# Mutating an antibody Fv against an ASCH domain protein

The antibody Fv covered a short strand, the helix that follows it and neighbouring helical surfaces on an ASCH domain-containing protein from the Microgenomates group. This patch mixed charged side chains, many of them glutamates, with exposed hydrophobic ones.

Target sequence: MSKWLLKFASYKQKDDIFNMVKSGEKTIETRPYDPRKKRNYSIVKPGDILIFYSLDSKKRIEKIATFIHIYNSVEEMVRTEPVDNIFPGIKTPENLLKVYEEVKKKWGKSYANKLEKYGIVAIGFR

Starting Fv: VH: QVQLQQPGADLVRPGVSVKLSCKASGYTNTRATYNWVKQRPGQGLEWIGMIFSQHGPTRLSQKFKDKATLTVDKSSSTAYMQLSSPTSEDSAVYYCARHDGGSKPKVYWGQGTLVTVSA VL: DIVLTQSPASLTVSLGQRATISCRASKSIYYSDKKYLEWYQQKPGQPPKLLIYRASKLESGIPARFSGSGSRTDFTLTINPVEADDVATYYCQQTLLTPFTFGGGTKLEIK

Predicted starting complex, target first:
Amino acid sequence: MSKWLLKFASYKQKDDIFNMVKSGEKTIETRPYDPRKKRNYSIVKPGDILIFYSLDSKKRIEKIATFIHIYNSVEEMVRTEPVDNIFPGIKTPENLLKVYEEVKKKWGKSYANKLEKYGIVAIGFR
Amino acid sequence: QVQLQQPGADLVRPGVSVKLSCKASGYTNTRATYNWVKQRPGQGLEWIGMIFSQHGPTRLSQKFKDKATLTVDKSSSTAYMQLSSPTSEDSAVYYCARHDGGSKPKVYWGQGTLVTVSA
Amino acid sequence: DIVLTQSPASLTVSLGQRATISCRASKSIYYSDKKYLEWYQQKPGQPPKLLIYRASKLESGIPARFSGSGSRTDFTLTINPVEADDVATYYCQQTLLTPFTFGGGTKLEIK
């Protein structure tokens, strides 16, 4: 059993993503895959503890990992996972793709480059 | 190079489920998908579904959600598709195709299995 | 589902001429500077053979007389010049969103 710290910045409103986790509506979190690091999100195991931490409000929530899926790209992930579980209120893969284009711009070049070069990890939790 | 081996033919009685295999050999990328494609005689290509080679959800075309079941045996690098309750409409060639990810997609095709559902 | 409409359904050309095959998607299949359309050639008794990936990129081992172009929804496979070995059925496939639908196919014949 391992513990993983997952920091959340706000997307459009303060704590919007964090509150989606808190409400139980969001059950899948995603992070760029970075295979250059020995300890990266692809080694998360079901049963591991996920500590979600808000950068804005400094609040935290603990959840339990249920699955780990590694995708070669954002589009592979969004066509495969239930998009509403990644981003509550988004009902179509097309709209989630648009969200990731905005996120790539907002979260910077390192984030976007890892997605393009290595892919994305989807972490299910409860 | 990845090579995909499928049995050439399978004769099936109506209503008796059949499980088609697709064995991958050679260098294998752990982040690949197996895609299944149906082609009836003289007809076009029809995508059935996909499954990840290691883990991940499956996706099926709505038409096949009650017809096909996809599984994978990671230890033998073999993908399977089970056809439930076959009818004459299920008589077709069934291809598997392995899609390896990355900046340049690599696609490997099996030779197909001709499934014949006897009357 | 993203529907791919191929035209024409069949095409007869003379050797050495140009063949043009159209594929139109019901929704944009463009994402992150990539156009998610593949072109396949299929001969009787054989699996499909990848010719063009991401709308315009030539697959390894495929002759340069095959080329692809397209926008977000309208795509073209061009064979120039057509040779006898090109008698086959050609399919487009989109791979952005599941189901990864195929076009209906275009049968190419030589007169």
């Amino acid at each position: 059993m391992s513990k993983w710290l997952l920091k959340f910045a706000s997307y459009k409103q303060k704590d919007d993503i964090f509150n989606m986790v808190k409400s139980g509506e969001k059950t899948i979190e995603t992070r760029p895959y970075d295979p250059r690091k020995k300890r990266n999100y692809s080694i998360v195991k079901p049963g591991d503890i996920l500590i979600f931490y808000s950068l804005d409000s400094k609040k935290r929530i603990e959840k339990i990992a249920t699955f780990i899926h590694i995708y070669n790209s954002v589009e592979e992930m969004v066509r495969t996972e239930p998009v509403d579980n990644i981003f509550p209120g988004i009902k179509t893969p097309e709209n989630l793709l648009k969200v990731y284009e905005e996120v790539k711009k907002k979260w910077g070049k390192s984030y976007a480059n890892k997605l393009e070069k290595y892919g994305i990890v989807a972490i299910g939790f409860r | 190079q990845v090579q995909l081996q499928q049995p050439g033919a399978d004769l099936v009685r109506p209503g008796v489920s059949v499980k088609l295999s697709c064995k991958a050999s050679g260098y294998t990328n752990t982040r690949a998908t197996y895609n299944w494609v149906k082609q009836r005689p003289g007809q076009g290509l029809e995508w059935i579904g996909m499954i990840f080679s290691q883990h991940g959800p499956t996706r099926l075309s709505q038409k096949f959600k009650d017809k096909a079941t996809l599984t994978v045996d990671k230890s033998s690098s073999t993908a399977y598709m089970q056809l439930s309750s076959p009818t004459s409409e299920d008589s077709a060639v069934y291809y598997c195709a392995r899609h390896d990810g990355g900046s340049k997609p690599k696609v490997y095709w099996g030779q197909g299995t001709l499934v014949t559902v006897s009357a | 589902d993203i529907v791919l409409t191929q035209s024409p359904a069949s095409l007869t050309v003379s050797l050495g001429q140009r063949a043009t095959i159209s594929c139109r998607a019901s929704k944009s299949i463009y994402y992150s500077d990539k156009k998610y359309l593949e072109w396949y050639q299929q001969k009787p008794g054989q699996p499909p053979k990848l010719l063009i990936y991401r709308a315009s990129k030539l697959e390894s081992g495929i002759p340069a007389r095959f080329s692809g172009s397209g926008s977000r929804t309208d795509f073209t496979l061009t064979i120039n010049p057509v040779e006898a070995d090109d008698v086959a059925t050609y399919y487009c496939q989109q791979t952005l969103l599941t189901p990864f639908t195929f076009g209906g196919g275009t049968k190419l014949e030589i007169k």

All structures and effects on binding were computed, not measured, and may be mistaken. Residues were numbered sequentially along each chain, not by an antibody scheme. Each mutant was built on and compared with the current lead, initially the starting Fv.

## 1. Heavy-chain P57Q + light-chain F100L

Heavy-chain Pro57 lay against target His69, Thr80 and Glu81, and light-chain Phe100 against target Arg79. Predicted affinity increased, and the mutant became the current lead. Gln57 hydrogen-bonded to target Tyr71, as did heavy-chain His55, while Leu100 only grazed Arg79. Added hydrogen bonding along the target strand may have helped, but neither mutation was tested alone.

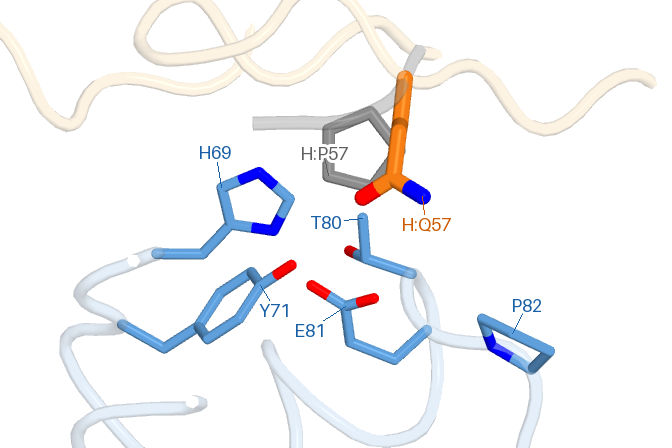
Heavy-chain P57Q near target His69, Tyr71 and Thr80, with the old side chain gray, the new one orange and target residues blue. Here and below, any dashes link polar atoms that lie close in one sampled model; the text goes by what most predictions agree on, which may be fewer bonds.

## 2. Heavy-chain F52P + G101L + light-chain Y36D

Heavy-chain Phe52 rested on target Tyr71 and Glu76, heavy-chain Gly101 brushed target Asn72, and light-chain Tyr36 hydrogen-bonded to target Glu75. The mutant was predicted to bind far worse. Pro52 touched only target Thr80, Leu101 made marginal contacts, and Asp36 put a negative charge beside Glu75. Lost aromatic packing and charge repulsion were plausible causes.

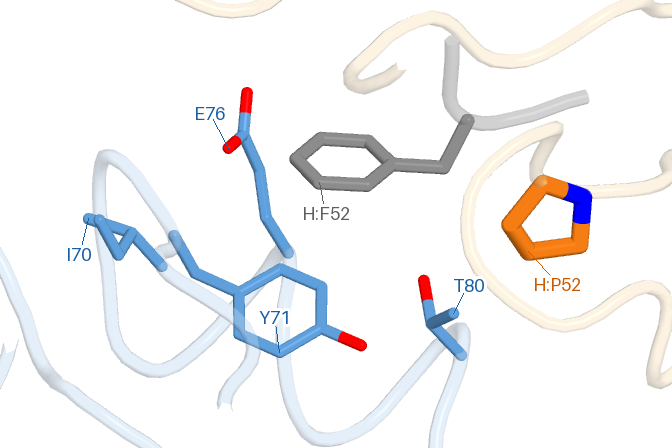
Heavy-chain F52P beside target Tyr71, Glu76 and Thr80.

## 3. Light-chain S32K + K34T + L97Y

In the light chain, Ser32 hydrogen-bonded to target Lys104, Lys34 formed a salt bridge with target Glu116, and Leu97 touched target Pro93. Predicted affinity decreased sharply. No reliable complex emerged, but placing a lysine near Lys104 while removing the salt bridge may have spoiled the charge match.

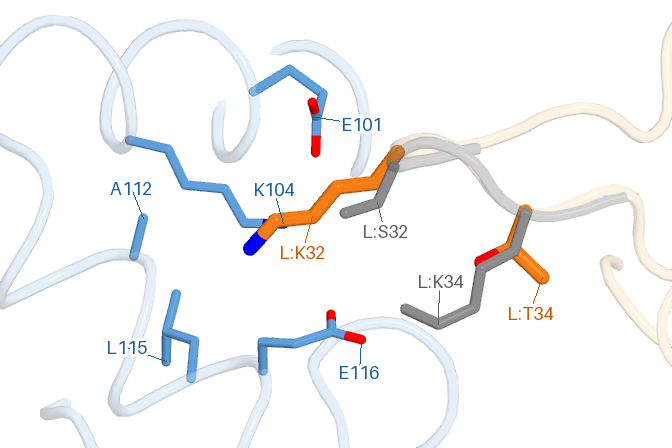
Light-chain S32K + K34T, overlaid on the current lead's pose, near target Lys104 and Glu116.

## 4. Light-chain L96A + L97P

Light-chain Leu96 contacted target Leu97 and hydrogen-bonded through its backbone to target Arg79, while light-chain Leu97 met target Pro93. By the score, this mutant was far inferior, and its position on the target was uncertain. Losing both leucines probably stripped away hydrophobic contact, and proline may have distorted CDR-L3.

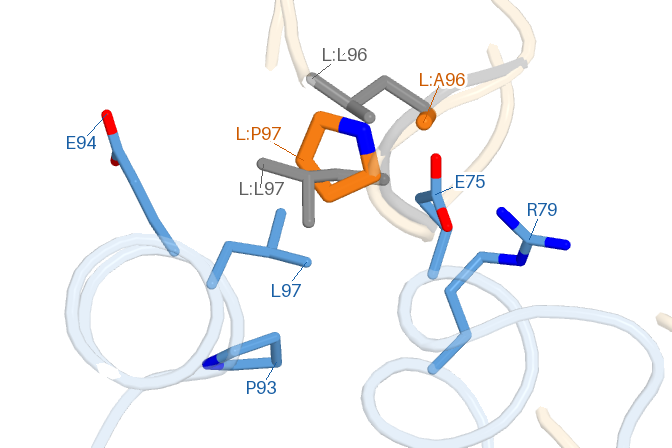
Light-chain L96A + L97P, placed in the current lead's pose, with target Arg79, Pro93 and Leu97.

## 5. Heavy-chain F52G + light-chain L97A

These mutations removed the heavy-chain ring lying on target Tyr71 and Glu76 and shortened the light-chain leucine on target Pro93. A large decrease in predicted affinity followed. No dependable binding geometry was found, possibly because packing had been removed at separate parts of the interface.

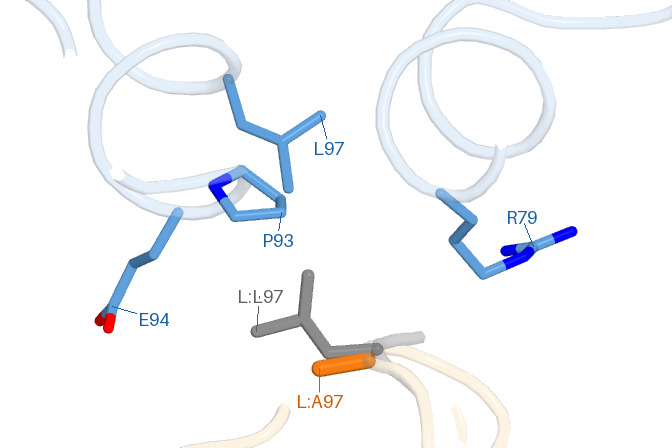
Light-chain L97A, superimposed on the current lead's pose, near target Pro93 and Glu94.

## 6. Light-chain S32G + L97F

Glycine replaced the serine bonded to target Lys104, and phenylalanine replaced the leucine on target Pro93. Predicted affinity was essentially unchanged, and the current lead was kept. Gly32 made no lasting contact, whereas Phe97 spread across target Pro93, Glu94 and Leu97. Broader packing may have offset the lost hydrogen bond, or both changes may have mattered little.

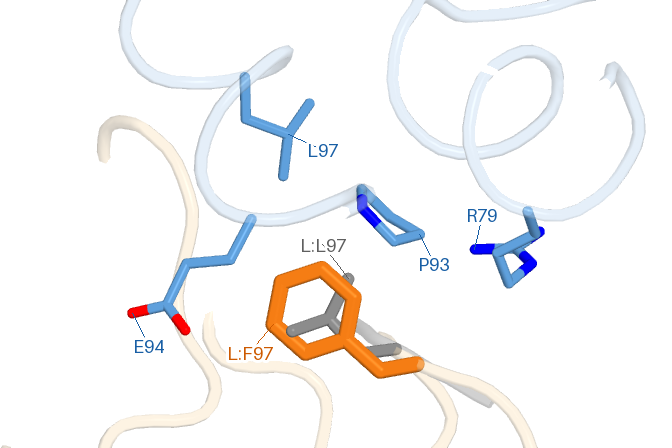
Light-chain L97F with target Pro93, Glu94 and Leu97.

## 7. Heavy-chain R31I + light-chain Y31R + L97N

Heavy-chain Arg31 touched target Ile70 and hydrogen-bonded to target Asn72. Light-chain Tyr31 lay across target Glu75, Leu97 and Glu101, hydrogen-bonding to Glu101 and the Leu97 backbone, and light-chain Leu97 met target Pro93. The mutant was predicted to bind much worse and could not be placed reliably. Combined losses of packing and hydrogen bonding were a likely cause.

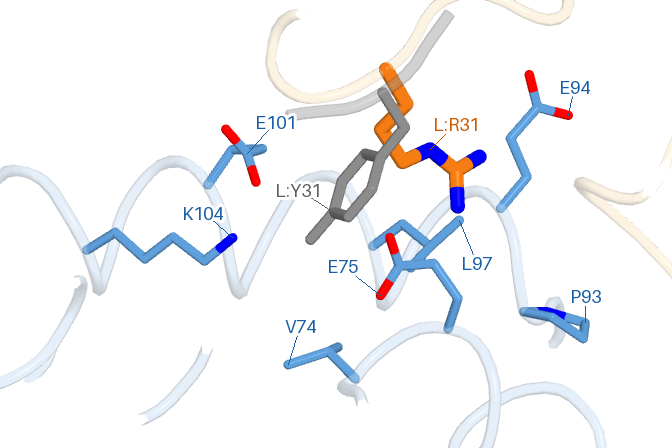
Light-chain Y31R, overlaid on the current lead's pose, among target Glu75, Leu97 and Glu101.

## 8. Heavy-chain R59Y + G101T + light-chain K27T

Heavy-chain Arg59 hydrogen-bonded to the target backbone at Arg79 and Thr80, and heavy-chain Gly101 skimmed target Asn72. Light-chain Lys27 paired with target Glu94. Predicted affinity decreased steeply, with no trustworthy model of the complex. Removing these positive side chains may have cost both the backbone bonds and the salt bridge.

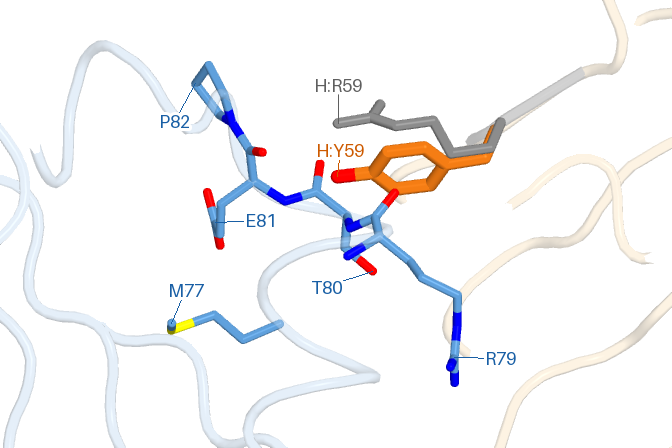
Heavy-chain R59Y, set in the current lead's pose, near target Arg79 and Thr80.

## 9. Heavy-chain T33E + Q57P + light-chain T95V

Heavy-chain Thr33 scarcely reached target Glu76, heavy-chain Gln57 hydrogen-bonded to target Tyr71, and the backbone of light-chain Thr95 bonded to target Arg79. The mutant was superior by the score and became the current lead.

Glu33 formed a salt bridge with Arg79, although it also sat near the like-charged Glu76. Val95 kept the backbone bond, and the restored Pro57 gave up the bond to Tyr71. The salt bridge seemed the likeliest benefit, though its effect was not isolated.

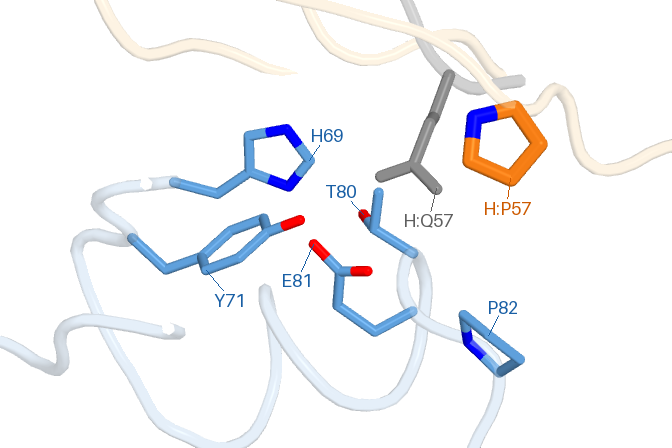
Heavy-chain Q57P beside target Tyr71 and Thr80.

## 10. Heavy-chain P57G + P105K + light-chain T98N

Heavy-chain Pro57 rested on target Thr80, heavy-chain Pro105 had no stable target contact, and light-chain Thr98 leaned on target Arg79. Predicted affinity increased, and all three mutations were carried forward.

Asn98 hydrogen-bonded to the side chain and backbone of Arg79, while light-chain Val95 and Leu96 lost their backbone bonds to it. Gly57 only brushed Thr80, and Lys105 found no steady partner. This exchange of contacts did not clearly explain the gain.

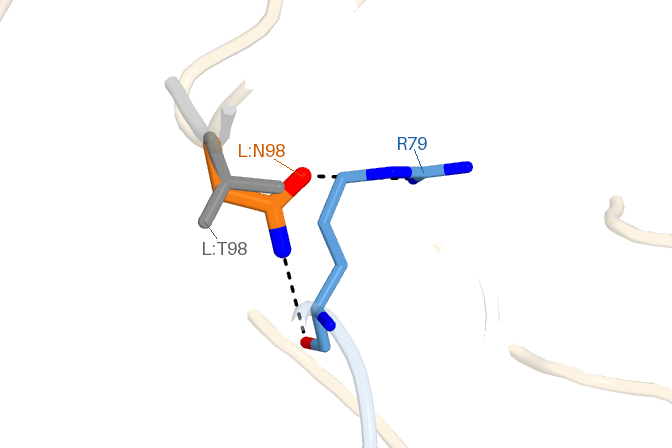
Light-chain T98N next to target Arg79.

## 11. Heavy-chain G57P + H99Y + G102R

Heavy-chain Gly57 and Gly102 lightly touched target Thr80 and Asn72, respectively, and heavy-chain His99 made no consistent target contact. The mutant was far inferior by the score. Yet Pro57 regained packing on Thr80, and Arg102 reached target Asn72 and Tyr118. Heavy-chain Gln54 lost its bond to the target Ile70 backbone, but the contacts explained so large a decline poorly.

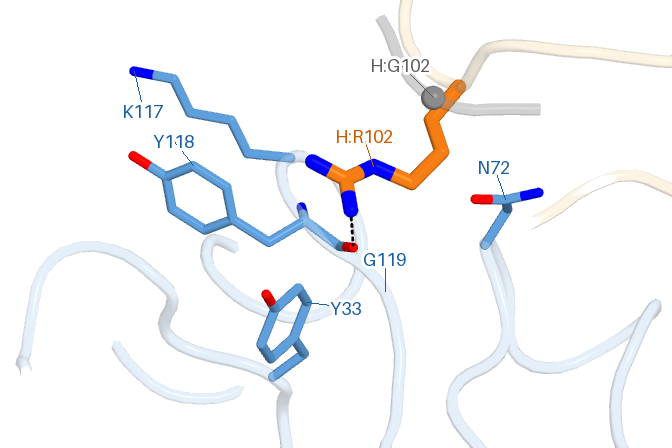
Heavy-chain G102R near target Asn72 and Tyr118.

## 12. Heavy-chain R31A + F52V + R59K

In the heavy chain, Arg31 hydrogen-bonded to target Asn72, Phe52 covered target Tyr71 and Glu76, and Arg59 bonded to the target Thr80 backbone. Predicted affinity decreased greatly. Ala31 and Lys59 retained packing without those hydrogen bonds, and Val52 hardly reached the surface. Side-chain reach and shape probably mattered, since even lysine, with the same charge, did not reproduce the bonding of Arg59.

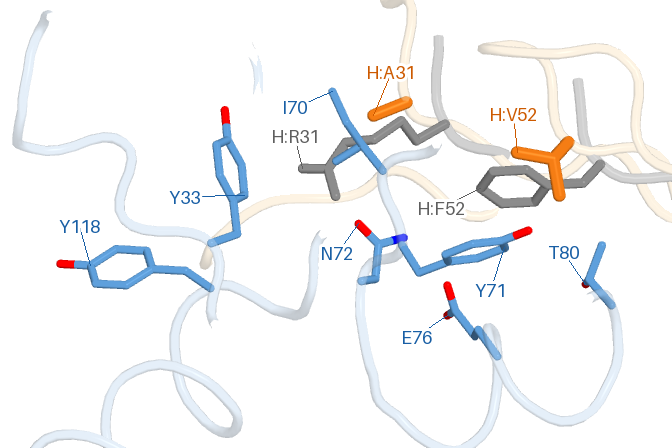
Heavy-chain R31A + F52V with target Ile70, Tyr71, Asn72 and Glu76.

## 13. Heavy-chain G57P + H99Y

This mutant repeated mutant 11 without G102R, replacing a glycine that grazed target Thr80 and a histidine with no steady target contact. It was predicted to bind far worse and yielded no credible pose. Because earlier leads had carried heavy-chain Pro57, H99Y was the likelier cause, perhaps through a change in CDR-H3 shape.

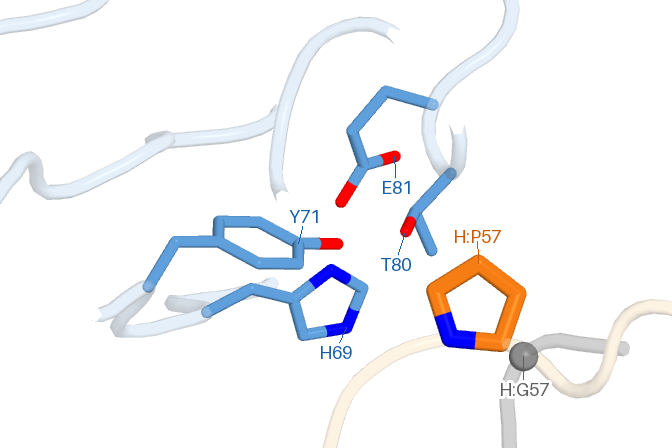
Heavy-chain G57P near target His69 and Thr80.

## 14. Heavy-chain F52S + G57P + light-chain N98A

Heavy-chain Phe52 sat on target Tyr71 and Glu76, heavy-chain Gly57 skimmed target Thr80, and light-chain Asn98 hydrogen-bonded to target Arg79. Predicted affinity decreased. Ser52 made no stable contact, Pro57 met target His69 and Thr80, and Ala98 scarcely reached Arg79. Loss of the aromatic ring was a likely cause, consistent with the other Phe52 replacements.

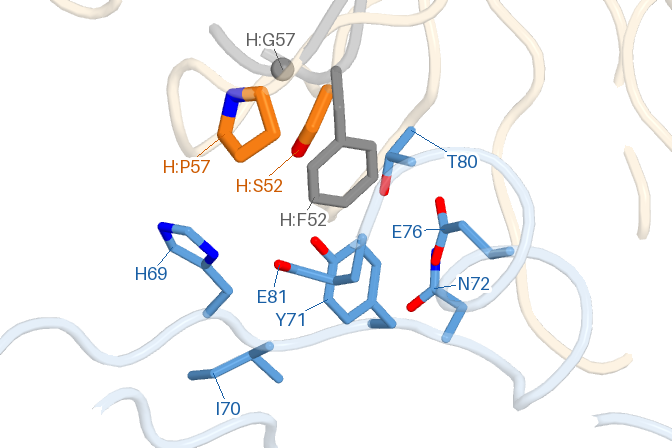
Heavy-chain F52S + G57P beside target His69, Tyr71, Glu76 and Thr80.

## 15. Heavy-chain R31F + H55Q + G57T

Heavy-chain Arg31 engaged target Ile70 and Asn72, while heavy-chain His55 lay against target His69 and hydrogen-bonded to target Tyr71. Heavy-chain Gly57 just reached target Thr80. By the score the mutant was markedly inferior, and its binding mode was unresolved. Disrupted hydrogen bonding along the target strand may have been responsible.

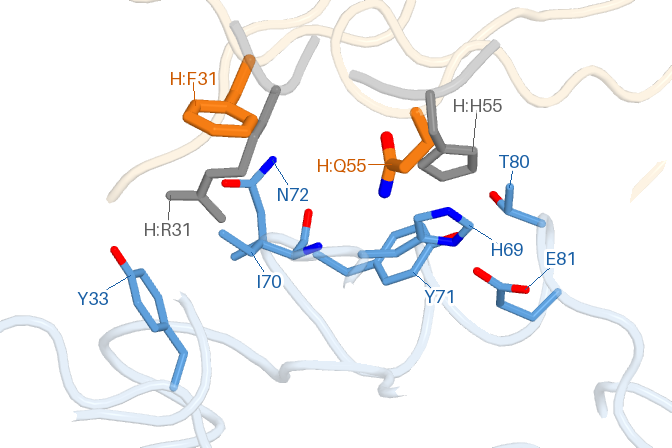
Heavy-chain R31F + H55Q, overlaid on the current lead's pose, along target His69, Ile70, Tyr71 and Asn72.

## 16. Heavy-chain G57R + R59Q + light-chain L97T

Heavy-chain Gly57 bordered target Thr80, whose backbone accepted a hydrogen bond from heavy-chain Arg59. Light-chain Leu97 covered target Pro93 and Glu94. The mutant was predicted to bind much worse. Without a reliable structure, loss of the arginine's bonding and the leucine's packing remained a tentative explanation.

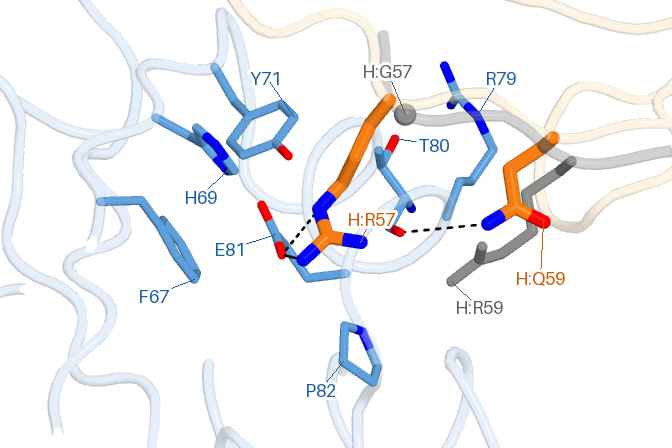
Heavy-chain G57R + R59Q near target Arg79, Thr80 and Glu81.

## 17. Heavy-chain T58K + light-chain N98A

Heavy-chain Thr58 had no persistent target contact, whereas light-chain Asn98 lay against target Arg79 and hydrogen-bonded to it. Predicted affinity increased, making this mutant the current lead.

Lys58 only grazed target Thr80, and Ala98 made no steady contact. However, heavy-chain Glu33 gained packing on Arg79, light-chain Val95 recovered its backbone bond to it, and heavy-chain Met50 met Thr80. The Asn98 bonds thus appeared dispensable, and the gain may have come from neighbouring residues settling against the target.

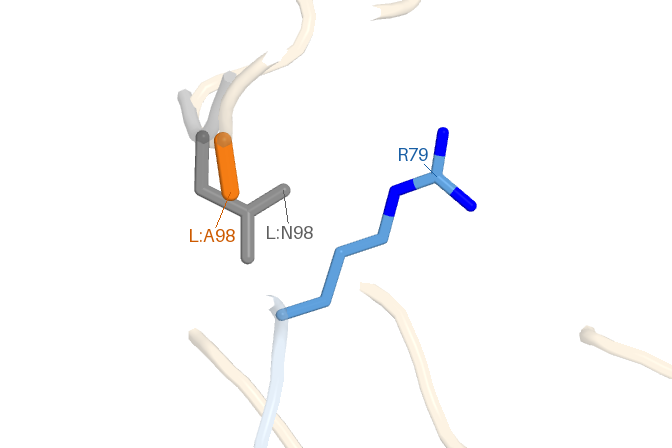
Light-chain N98A next to target Arg79.

## The final design and what the predictions favored

Mutant 17 was the best design overall and was predicted to bind far better than the starting Fv. It carried heavy-chain T33E + P57G + T58K + P105K and light-chain T95V + T98A + F100L, and its interface was modelled with confidence.

Final Fv: VH: QVQLQQPGADLVRPGVSVKLSCKASGYTNTRAEYNWVKQRPGQGLEWIGMIFSQHGGKRLSQKFKDKATLTVDKSSSTAYMQLSSPTSEDSAVYYCARHDGGSKKKVYWGQGTLVTVSA VL: DIVLTQSPASLTVSLGQRATISCRASKSIYYSDKKYLEWYQQKPGQPPKLLIYRASKLESGIPARFSGSGSRTDFTLTINPVEADDVATYYCQQVLLAPLTFGGGTKLEIK

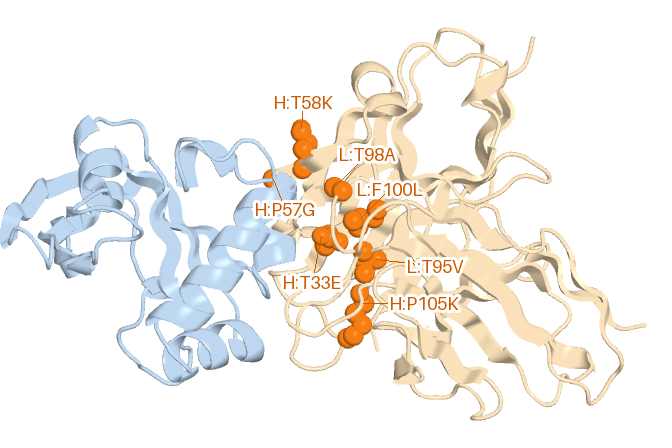
The final complex, with the target pale blue, the binder pale orange and side chains that differ from the start as orange spheres.

Because mutations always came in groups, preferences at single positions were inferences. Along target His69 to Asn72, the predictions favored an aromatic ring at heavy-chain 52, flanked by hydrogen bonding from heavy-chain Arg31 and His55. Around target Arg79 and Thr80, they favored an acidic partner at heavy-chain 33, an arginine at heavy-chain 59 to reach the target backbone, and a small side chain at light-chain 98.

Target Pro93 and Leu97 were best matched by sizeable nonpolar residues at light-chain 96 and 97, with phenylalanine tolerated in place of leucine at the latter. Every lead also met the target's glutamates with light-chain Tyr31 and Tyr36 as hydrogen-bond donors and light-chain Lys27 and Lys34 as salt-bridge partners.

Heavy-chain 57 was more permissive, appearing in leads as proline, glutamine and glycine. The predictions disfavored mutants that shrank heavy-chain Phe52, replaced heavy-chain Arg31 or Arg59, or made light-chain 97 small or polar. They also argued against aspartate facing target Glu75, lysine facing target Lys104, and tyrosine at heavy-chain 99, even though that position made no steady contact with the target.